Interviewer: The target is a RICIN domain-containing protein from Streptomyces, possibly just one domain of it: MERVANGTYTFRSGAKSLTAEVGRTPDGYVTLRAANGCLEVRGGELTLNVPLQPGIEVSEQTCDAGNTLQRWQLERVGGGYRLTNAITQMAVAVSGDGRLVQYPPDQRRPAVWRLTAE

The starting design is a 91-residue minibinder: MLFRRLTRAEKRLIKEFFRLFYRHFREGARRNSREFRRYLRRLNRADVDDDDEFLDALEDLYDFVQDYLYDDDGRYGRYFFRRFFRRFRRR

The two are predicted to dock like this:
């Protein structure tokens, strides 16, 4: 059961900060709408399996209620939350250049996000 | 019965998962791609208000894909496939 109510939050993990609106969806997940769109695991243009690979970028894309790659789970971990994609089951990590990427949580330590309600 | 009862929203999410799964796996001359489509079509045609029909179609497709992933040595495919369905399985 998600404990994070709908609303706008600032997500902080180390130096990385992201402001996003949490919106509960009927399937039991949430959308995360940031300044330039909804967080989405990118599908790539040309190859099958791209969104299902470790290391694939998570970025803000045009919000689309039918796009299930924009569905997320906020999982309570220690002092915050990790962001897990509903479809790929991979967690968001922050790359060395500050981009959001997905990895299985046992392959790369997920970013832990502290939420502050706006 | 492998899966618990599912809501309409959960059934819709599962259908979309398999559409993405099919789209992002190899197709072409492989026999498994044609069979995958047949199983997926059955799932998509199942009456969402008939839990038994939907769950039977789902179980058949799930078993087919699981056997495919096992034979194809697709480690990441098996990883996300199992994790996605964990929340829908009966305990």
């Amino acid at each position: 059961m998600e404990r994070v109510a709908n609303g706008t939050y600032t997500f902080r993990s180390g130096a990385k900060s992201l402001t996003a609106e949490v919106g509960r969806t009927p399937d039991g997940y949430v959308t995360l709408r940031a300044a330039n769109g909804c967080l989405e695991v990118r599908g790539g243009e040309l190859t099958l399996n791209v969104p299902l690979q470790p290391g694939i970028e998570v970025s803000e894309q045009t919000c689309d209620a039918g796009n299930t790659l924009q569905r997320w789970q906020l999982e309570r971990v220690g002092g915050g939350y990790r962001l897990t994609n509903a479809i790929t089951q991979m967690a968001v990590a922050v790359s060395g250049d500050g981009r959001l990427v997905q990895y299985p949580p046992d392959q790369r330590r997920p970013a832990v996000w502290r939420l502050t309600a706006e | 019965m492998l899966f618990r009862r599912l809501t309409r929203a959960e059934k819709r999410l599962i259908k979309e998962f398999f559409r993405l799964f099919y789209r992002h796996f190899r197709e072409g001359a492989r026999r498994n791609s044609r069979e995958f489509r047949r199983y997926l079509r059955r799932l998509n045609r199942a009456d969402v208000d008939d839990d038994d029909e939907f769950l039977d179609a789902l179980e058949d497709l799930y078993d087919f894909v699981q056997d495919y992933l096992y034979d194809d040595d697709g480690r990441y495919g098996r990883y996300f496939f199992r994790r996605f369905f964990r929340r829908f399985r009966r305990r």

Where do they meet?

Designer: Binder helix 1 runs along target loops bearing Asp27, Pro51, Thr68, Leu69 and Ile87. Helix 4 meets the target's Leu52 and Pro54, and strand residues including Tyr29 and Gln89. Every structure and binding outcome here is computed, and none has been checked by experiment.

Interviewer: What does R83M do in helix 4?

Designer: It is predicted to be damaging. Binder Arg83 rests against target Gln89, close to the like-charged Arg82. Methionine removes that potential repulsion, yet the variant has no reliable docking, suggesting that arginine's polar tip contributes more than it costs.

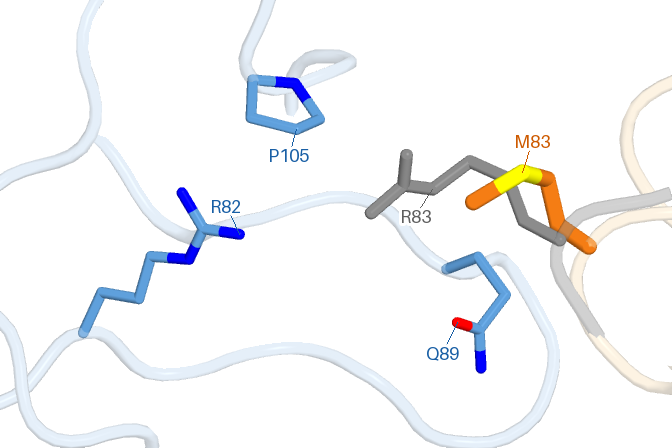
R83M near target Arg82 and Gln89, with the old side chain gray, the new orange and target residues blue. Here and below, any dashes link polar atoms that lie close in one sampled model; the description keeps to bonds found in a majority of the models.

Interviewer: And L20Y with H24Y, in helix 1?

Designer: That pair is predicted to be advantageous and becomes the running best. Binder Leu20 contacts target Leu69, whereas Tyr20 spans Pro51, Leu69 and Ile87. Position 24 trades target Leu48 and Pro51 for a brush with Leu52. Binder Arg23 gains target Asn49, while Leu13 loses Asp27. Broader nonpolar coverage plausibly helps, though neither substitution is isolated.

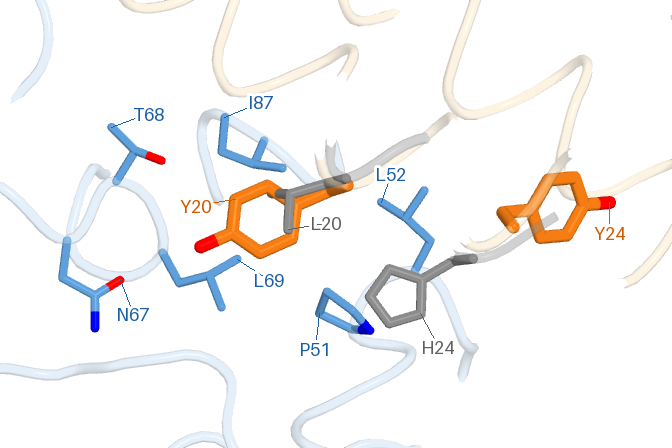
L20Y and H24Y by target Pro51, Leu52, Leu69 and Ile87, with the old binder laid onto the new pose.

Interviewer: What about E16F with Y76L?

Designer: The prediction is that they are damaging. Binder Glu16 lies against target Thr68, and Tyr76 contacts Pro54 and Pro104 while hydrogen-bonding to Gln107. Neither replacement holds a contact, and binder Phe17 loses target Ile87. Hydrophobicity alone apparently cannot replace fit.

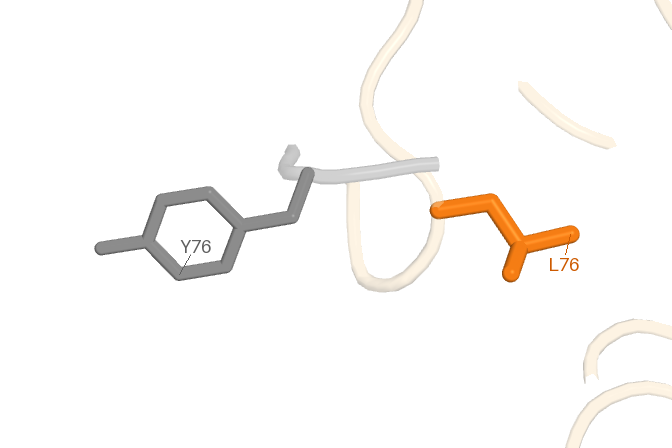
Y76L, with the old binder laid onto the new pose and no target residue close enough to draw.

Interviewer: How does E10Q fare?

Designer: It is predicted to be advantageous, and the running best takes it up. Binder Glu10 only grazes target Asp27, while Gln10 settles against it. The neutral amide probably relieves repulsion between two carboxylates while keeping a similar shape.

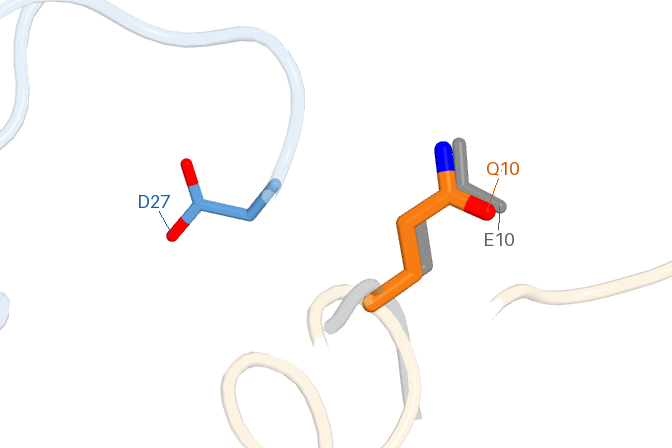
E10Q beside target Asp27.

Interviewer: And F84Q, in helix 4?

Designer: Here the prediction is severely damaging. Binder Phe84 has only light contact with target Ala86, Ile87 and Gln89, yet glutamine leaves no dependable pose. Those contacts hardly explain the loss; the ring may also support the binder's own fold.

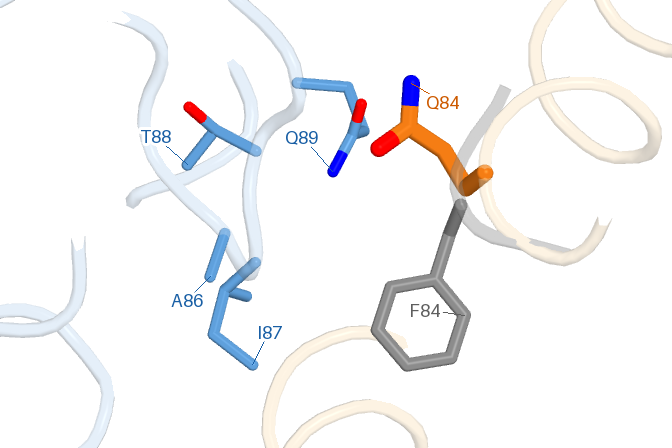
F84Q near target Ala86, Ile87 and Gln89, with the variant laid onto the earlier pose.

Interviewer: What happens with Y20T and R23V?

Designer: Together they are predicted to be very damaging. Binder Tyr20's coverage of target Pro51, Leu69 and Ile87 shrinks to threonine's glancing contact with Thr68 and Ile87. Val23 loses arginine's light touch on target Leu48 and Asn49. Both replacements are short and beta-branched, which may cost reach and helix stability.

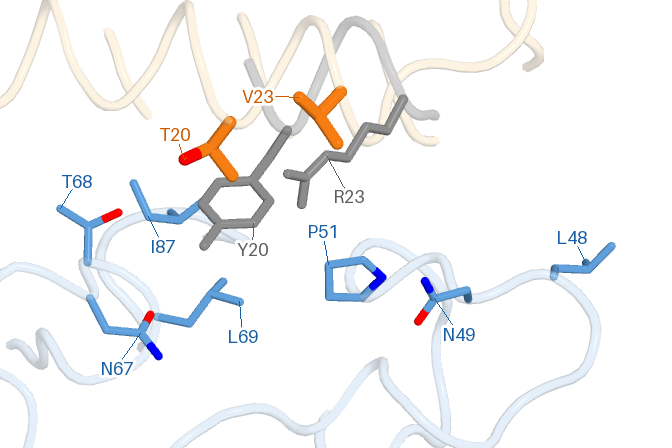
Y20T and R23V near target Leu48, Asn49, Pro51, Leu69 and Ile87.

Interviewer: F80E together with F88Q?

Designer: This variant is also predicted to be highly damaging. Binder Phe80 covers target Leu52 and Met90, but glutamate meets only Gln89. Binder Gln88 hydrogen-bonds to target Tyr29, which Phe88 merely skims, while Tyr79 loses its bond to the Gln89 backbone. Putting a charge beside a greasy patch is one likely cost.

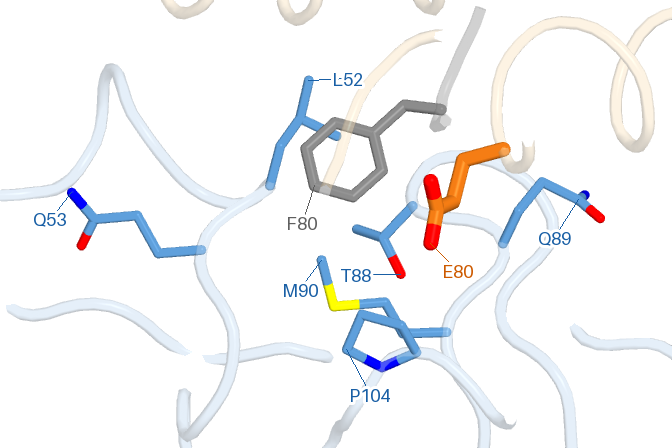
F80E near target Leu52, Gln89 and Met90.

Interviewer: Does F17L make a difference?

Designer: A large one: it is predicted to be severely damaging. Binder Phe17 sits against target Ile87, and with leucine the complex has no convincing arrangement. Both are hydrophobic, so the ring's size or flat shape seems to matter.

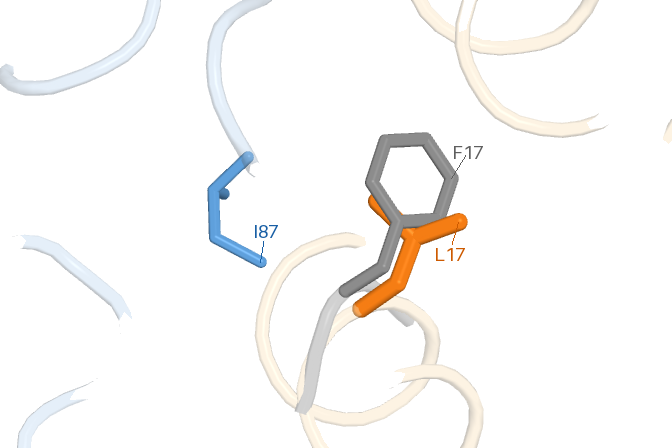
F17L beside target Ile87.

Interviewer: What of L13A with Y20I?

Designer: Very damaging, the prediction says. Binder Leu13 contacts target Asp27, Tyr29, Thr68 and Ile87, while Tyr20 covers Pro51, Leu69 and Ile87. Shrinking both leaves the docking uncertain, perhaps because helix 1 loses support on either side of Phe17.

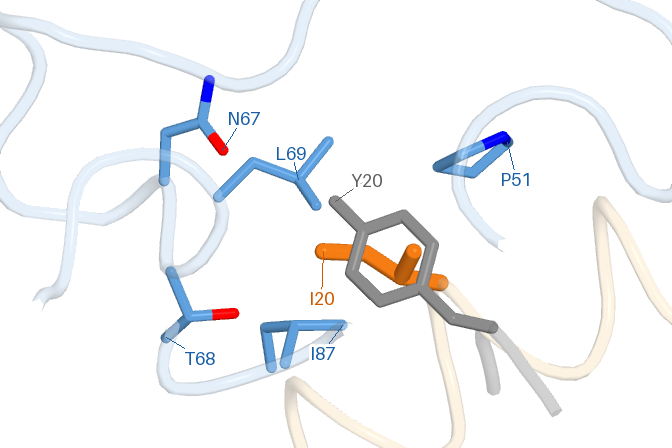
Y20I near target Pro51, Leu69 and Ile87.

Interviewer: And Q10L with Y24P?

Designer: They are predicted to be strongly damaging. Binder Gln10 rests on target Asp27 and Tyr24 on Leu52, but the variant finds no trustworthy pose. Proline within a helix removes a backbone hydrogen bond, and leucine is a poor partner for aspartate, so either could be responsible.

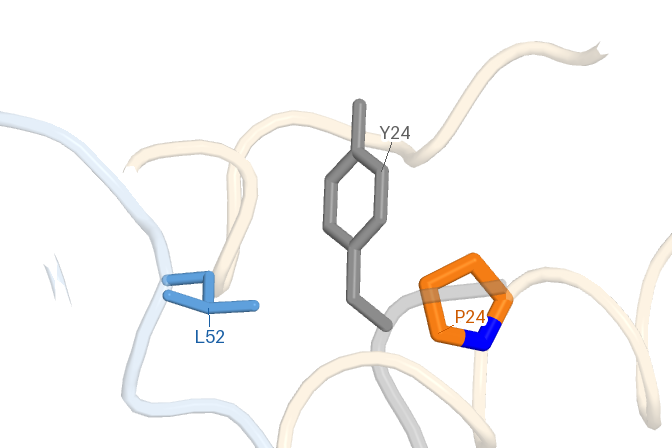
Y24P near target Leu52, with the variant laid onto the earlier pose.

Interviewer: How about R83V?

Designer: That substitution is predicted to be severely damaging. Binder Arg83's contact with target Gln89 gives way to an unresolved docking. As with methionine, removing the charge near target Arg82 brings no benefit, and valine lacks length too.

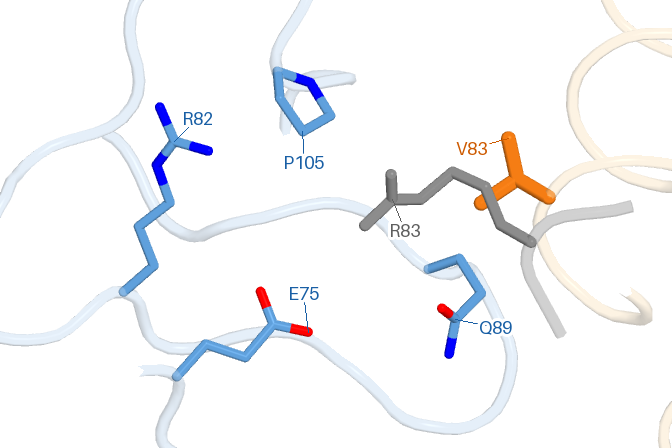
R83V near target Glu75, Arg82 and Gln89.

Interviewer: And R83K, paired with E27F?

Designer: The pair is predicted to be damaging. Binder Lys83 keeps arginine's contact with target Gln89 and adds hydrogen bonds to its side chain and backbone. Phe27 loses glutamate's faint contact with target Val50. The contacts don't readily explain this result, and either substitution could be responsible.

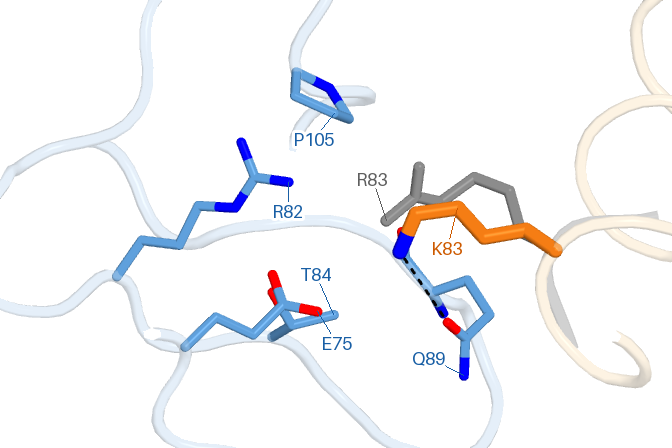
R83K near target Glu75, Arg82 and Gln89.

Interviewer: What comes of A9Y with Y20F?

Designer: A strongly damaging outcome is predicted. Yet binder position 9 still meets target Pro26 and Asp27, and position 20 still meets Pro51, Leu69 and Ile87. The contacts give no explanation; added bulk at 9 and the missing hydroxyl at 20 are both candidates.

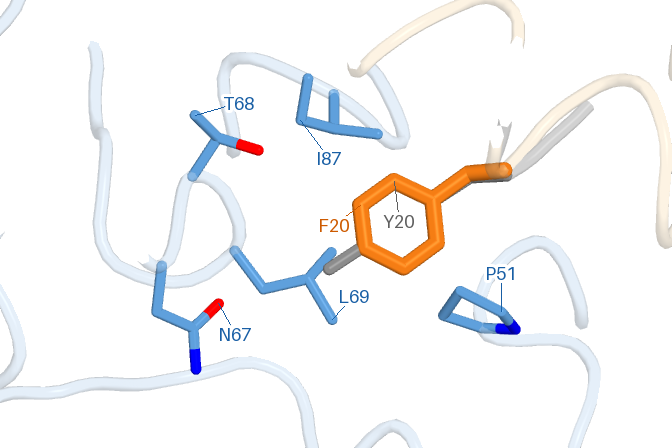
Y20F near target Pro51, Leu69 and Ile87.

Interviewer: R83Y with R87T?

Designer: These are predicted to be very damaging. Binder Arg83 lies against target Gln89, and Arg87 both contacts and hydrogen-bonds to Tyr29. Without them no pose is credible, suggesting that this part of the target suits long, flexible hydrogen-bond donors.

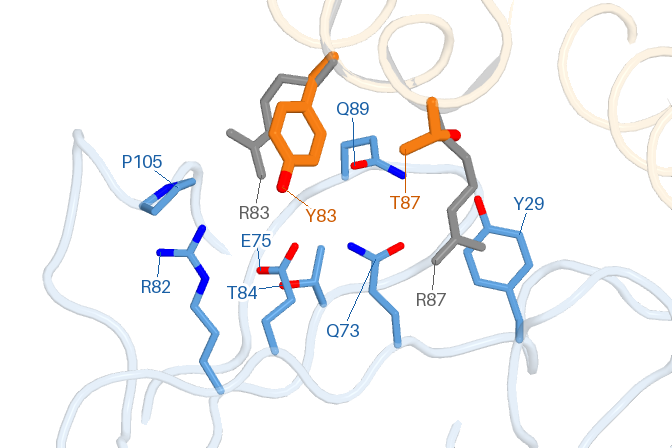
R83Y and R87T near target Tyr29, Glu75, Arg82 and Gln89, with the variant laid onto the earlier pose.

Interviewer: What about A9P with E16D?

Designer: This combination is predicted to be advantageous and becomes the running best. Binder Pro9 keeps alanine's contacts with target Pro26 and Asp27, while Asp16 keeps glutamate's contact with Thr68 and adds a hydrogen bond. The shorter acid may place its carboxylate better, and proline often suits the start of a helix. Their contributions cannot be separated.

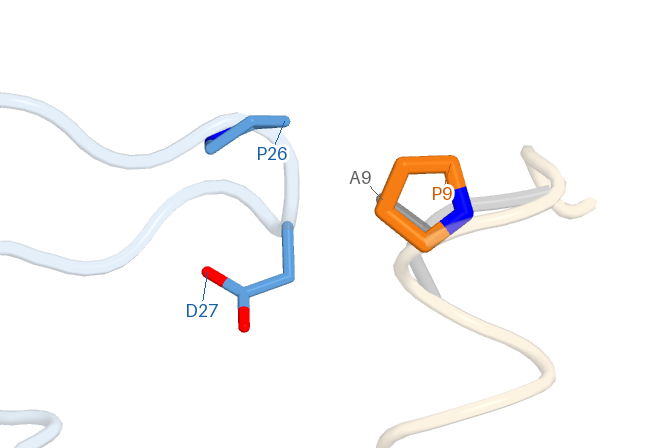
A9P beside target Pro26 and Asp27.

Interviewer: And Y20F with F21Q?

Designer: Damaging is the prediction. The pose shifts, and binder Phe20 retains only target Ile87, losing Pro51 and Leu69. Gln21 gives up phenylalanine's contact with target Leu52, although binder Phe84 gains Gln89. Reduced nonpolar coverage is a plausible cause. Both variants containing Y20F fall behind, but neither isolates the hydroxyl.

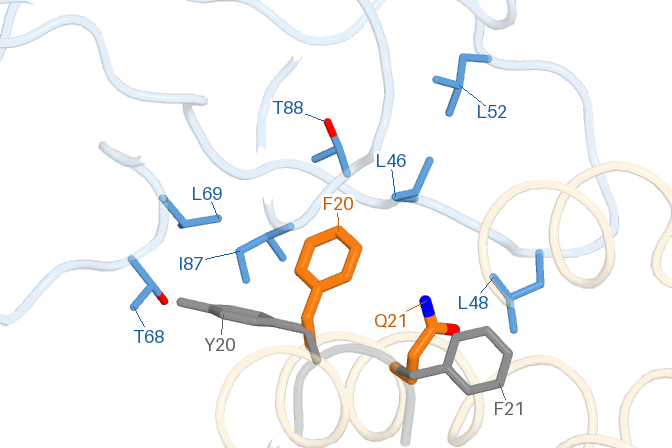
Y20F and F21Q near target Leu52, Leu69 and Ile87.

Interviewer: How does L13Y do?

Designer: It is predicted to be severely damaging. Binder Tyr13 keeps leucine's contacts with target Asp27, Tyr29 and Thr68, hydrogen-bonds to Asp27 and reaches Arg71, but loses Ile87. Binder Arg12 gains a bond to the target's Gly66 backbone, while Pro9 loses Pro26 and Arg23 loses Asn49. The larger ring may unseat the helix, outweighing the new bonds.

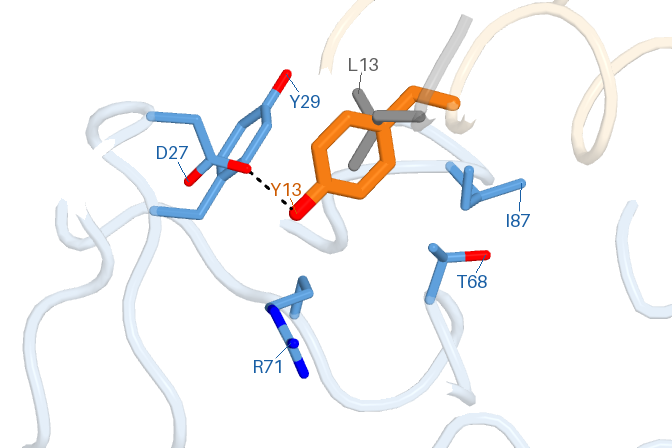
L13Y among target Asp27, Tyr29, Thr68, Arg71 and Ile87.

Interviewer: And F80I?

Designer: Isoleucine is predicted to be advantageous here, giving a new running best. It preserves binder Phe80's contacts with target Leu52 and Met90 and adds Thr88 and Gln89, while binder Phe84 also gains contact with Gln89. A compact side chain that stays hydrophobic may let helix 4 sit more snugly.

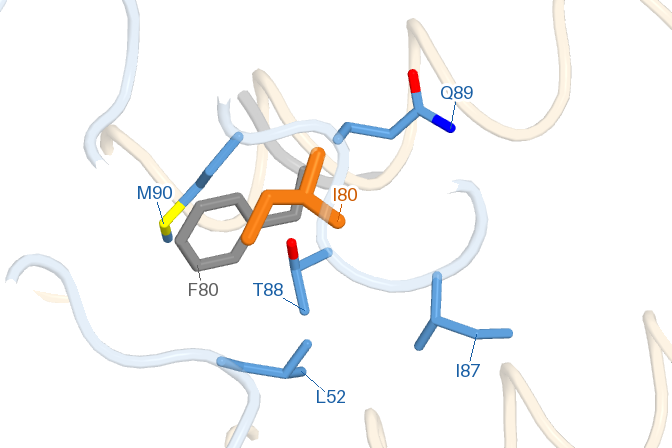
F80I among target Leu52, Thr88, Gln89 and Met90.

Interviewer: What does F17E do?

Designer: The model predicts it to be highly damaging. Binder Phe17's contact with target Ile87 gives way to no reliable docking. Burying a carboxylate there would be costly, and leucine's similar result suggests that shape matters as well as polarity.

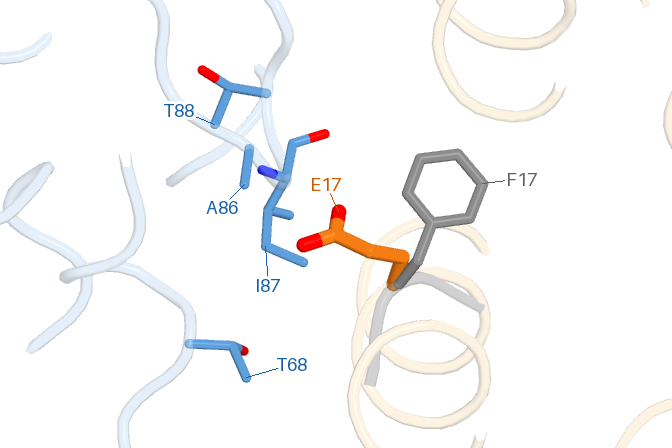
F17E near target Thr68 and Ile87, with the variant laid onto the earlier pose.

Interviewer: Which design is best overall?

Designer: The one carrying A9P, E10Q, E16D, L20Y, H24Y and F80I. Its predicted interface is confident and far better than the starting one. Its sequence is: MLFRRLTRPQKRLIKDFFRYFYRYFREGARRNSREFRRYLRRLNRADVDDDDEFLDALEDLYDFVQDYLYDDDGRYGRYIFRRFFRRFRRR

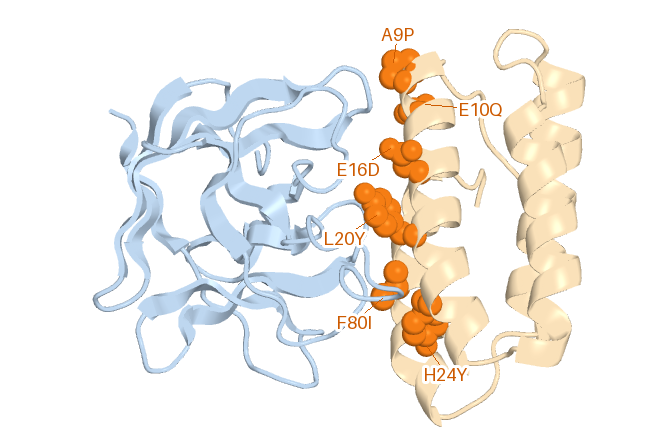
The final complex, with the target pale blue, the binder pale orange and side chains that differ from the start as orange spheres.

Interviewer: So what does this target want from a binder?

Designer: The predictions favor closely fitted hydrophobic side chains over the target's Ile87, Leu69, Pro51, Leu52 and Met90. On the binder, that means leucine at 13, phenylalanine at 17, tyrosine at 20 and isoleucine at 80, supported by rings at 21, 24, 76 and 84.

Around these, they favor a compact binder residue at 9, neutral Gln10 beside target Asp27, and Asp16 bonding to target Thr68. Binder Arg87 meets target Tyr29, and in the final model Arg83 hydrogen-bonds to target Gln89 and forms a salt bridge with Glu75, which may offset the nearby Arg82.

They disfavor acids at binder positions 17 and 80, a bulky ring at 13, smaller residues at 17 and 20, proline within a helix, and replacing Arg83 or Phe84, though some of this rests on paired substitutions. An extra hydrogen bond is not expected to make up for lost nonpolar fit.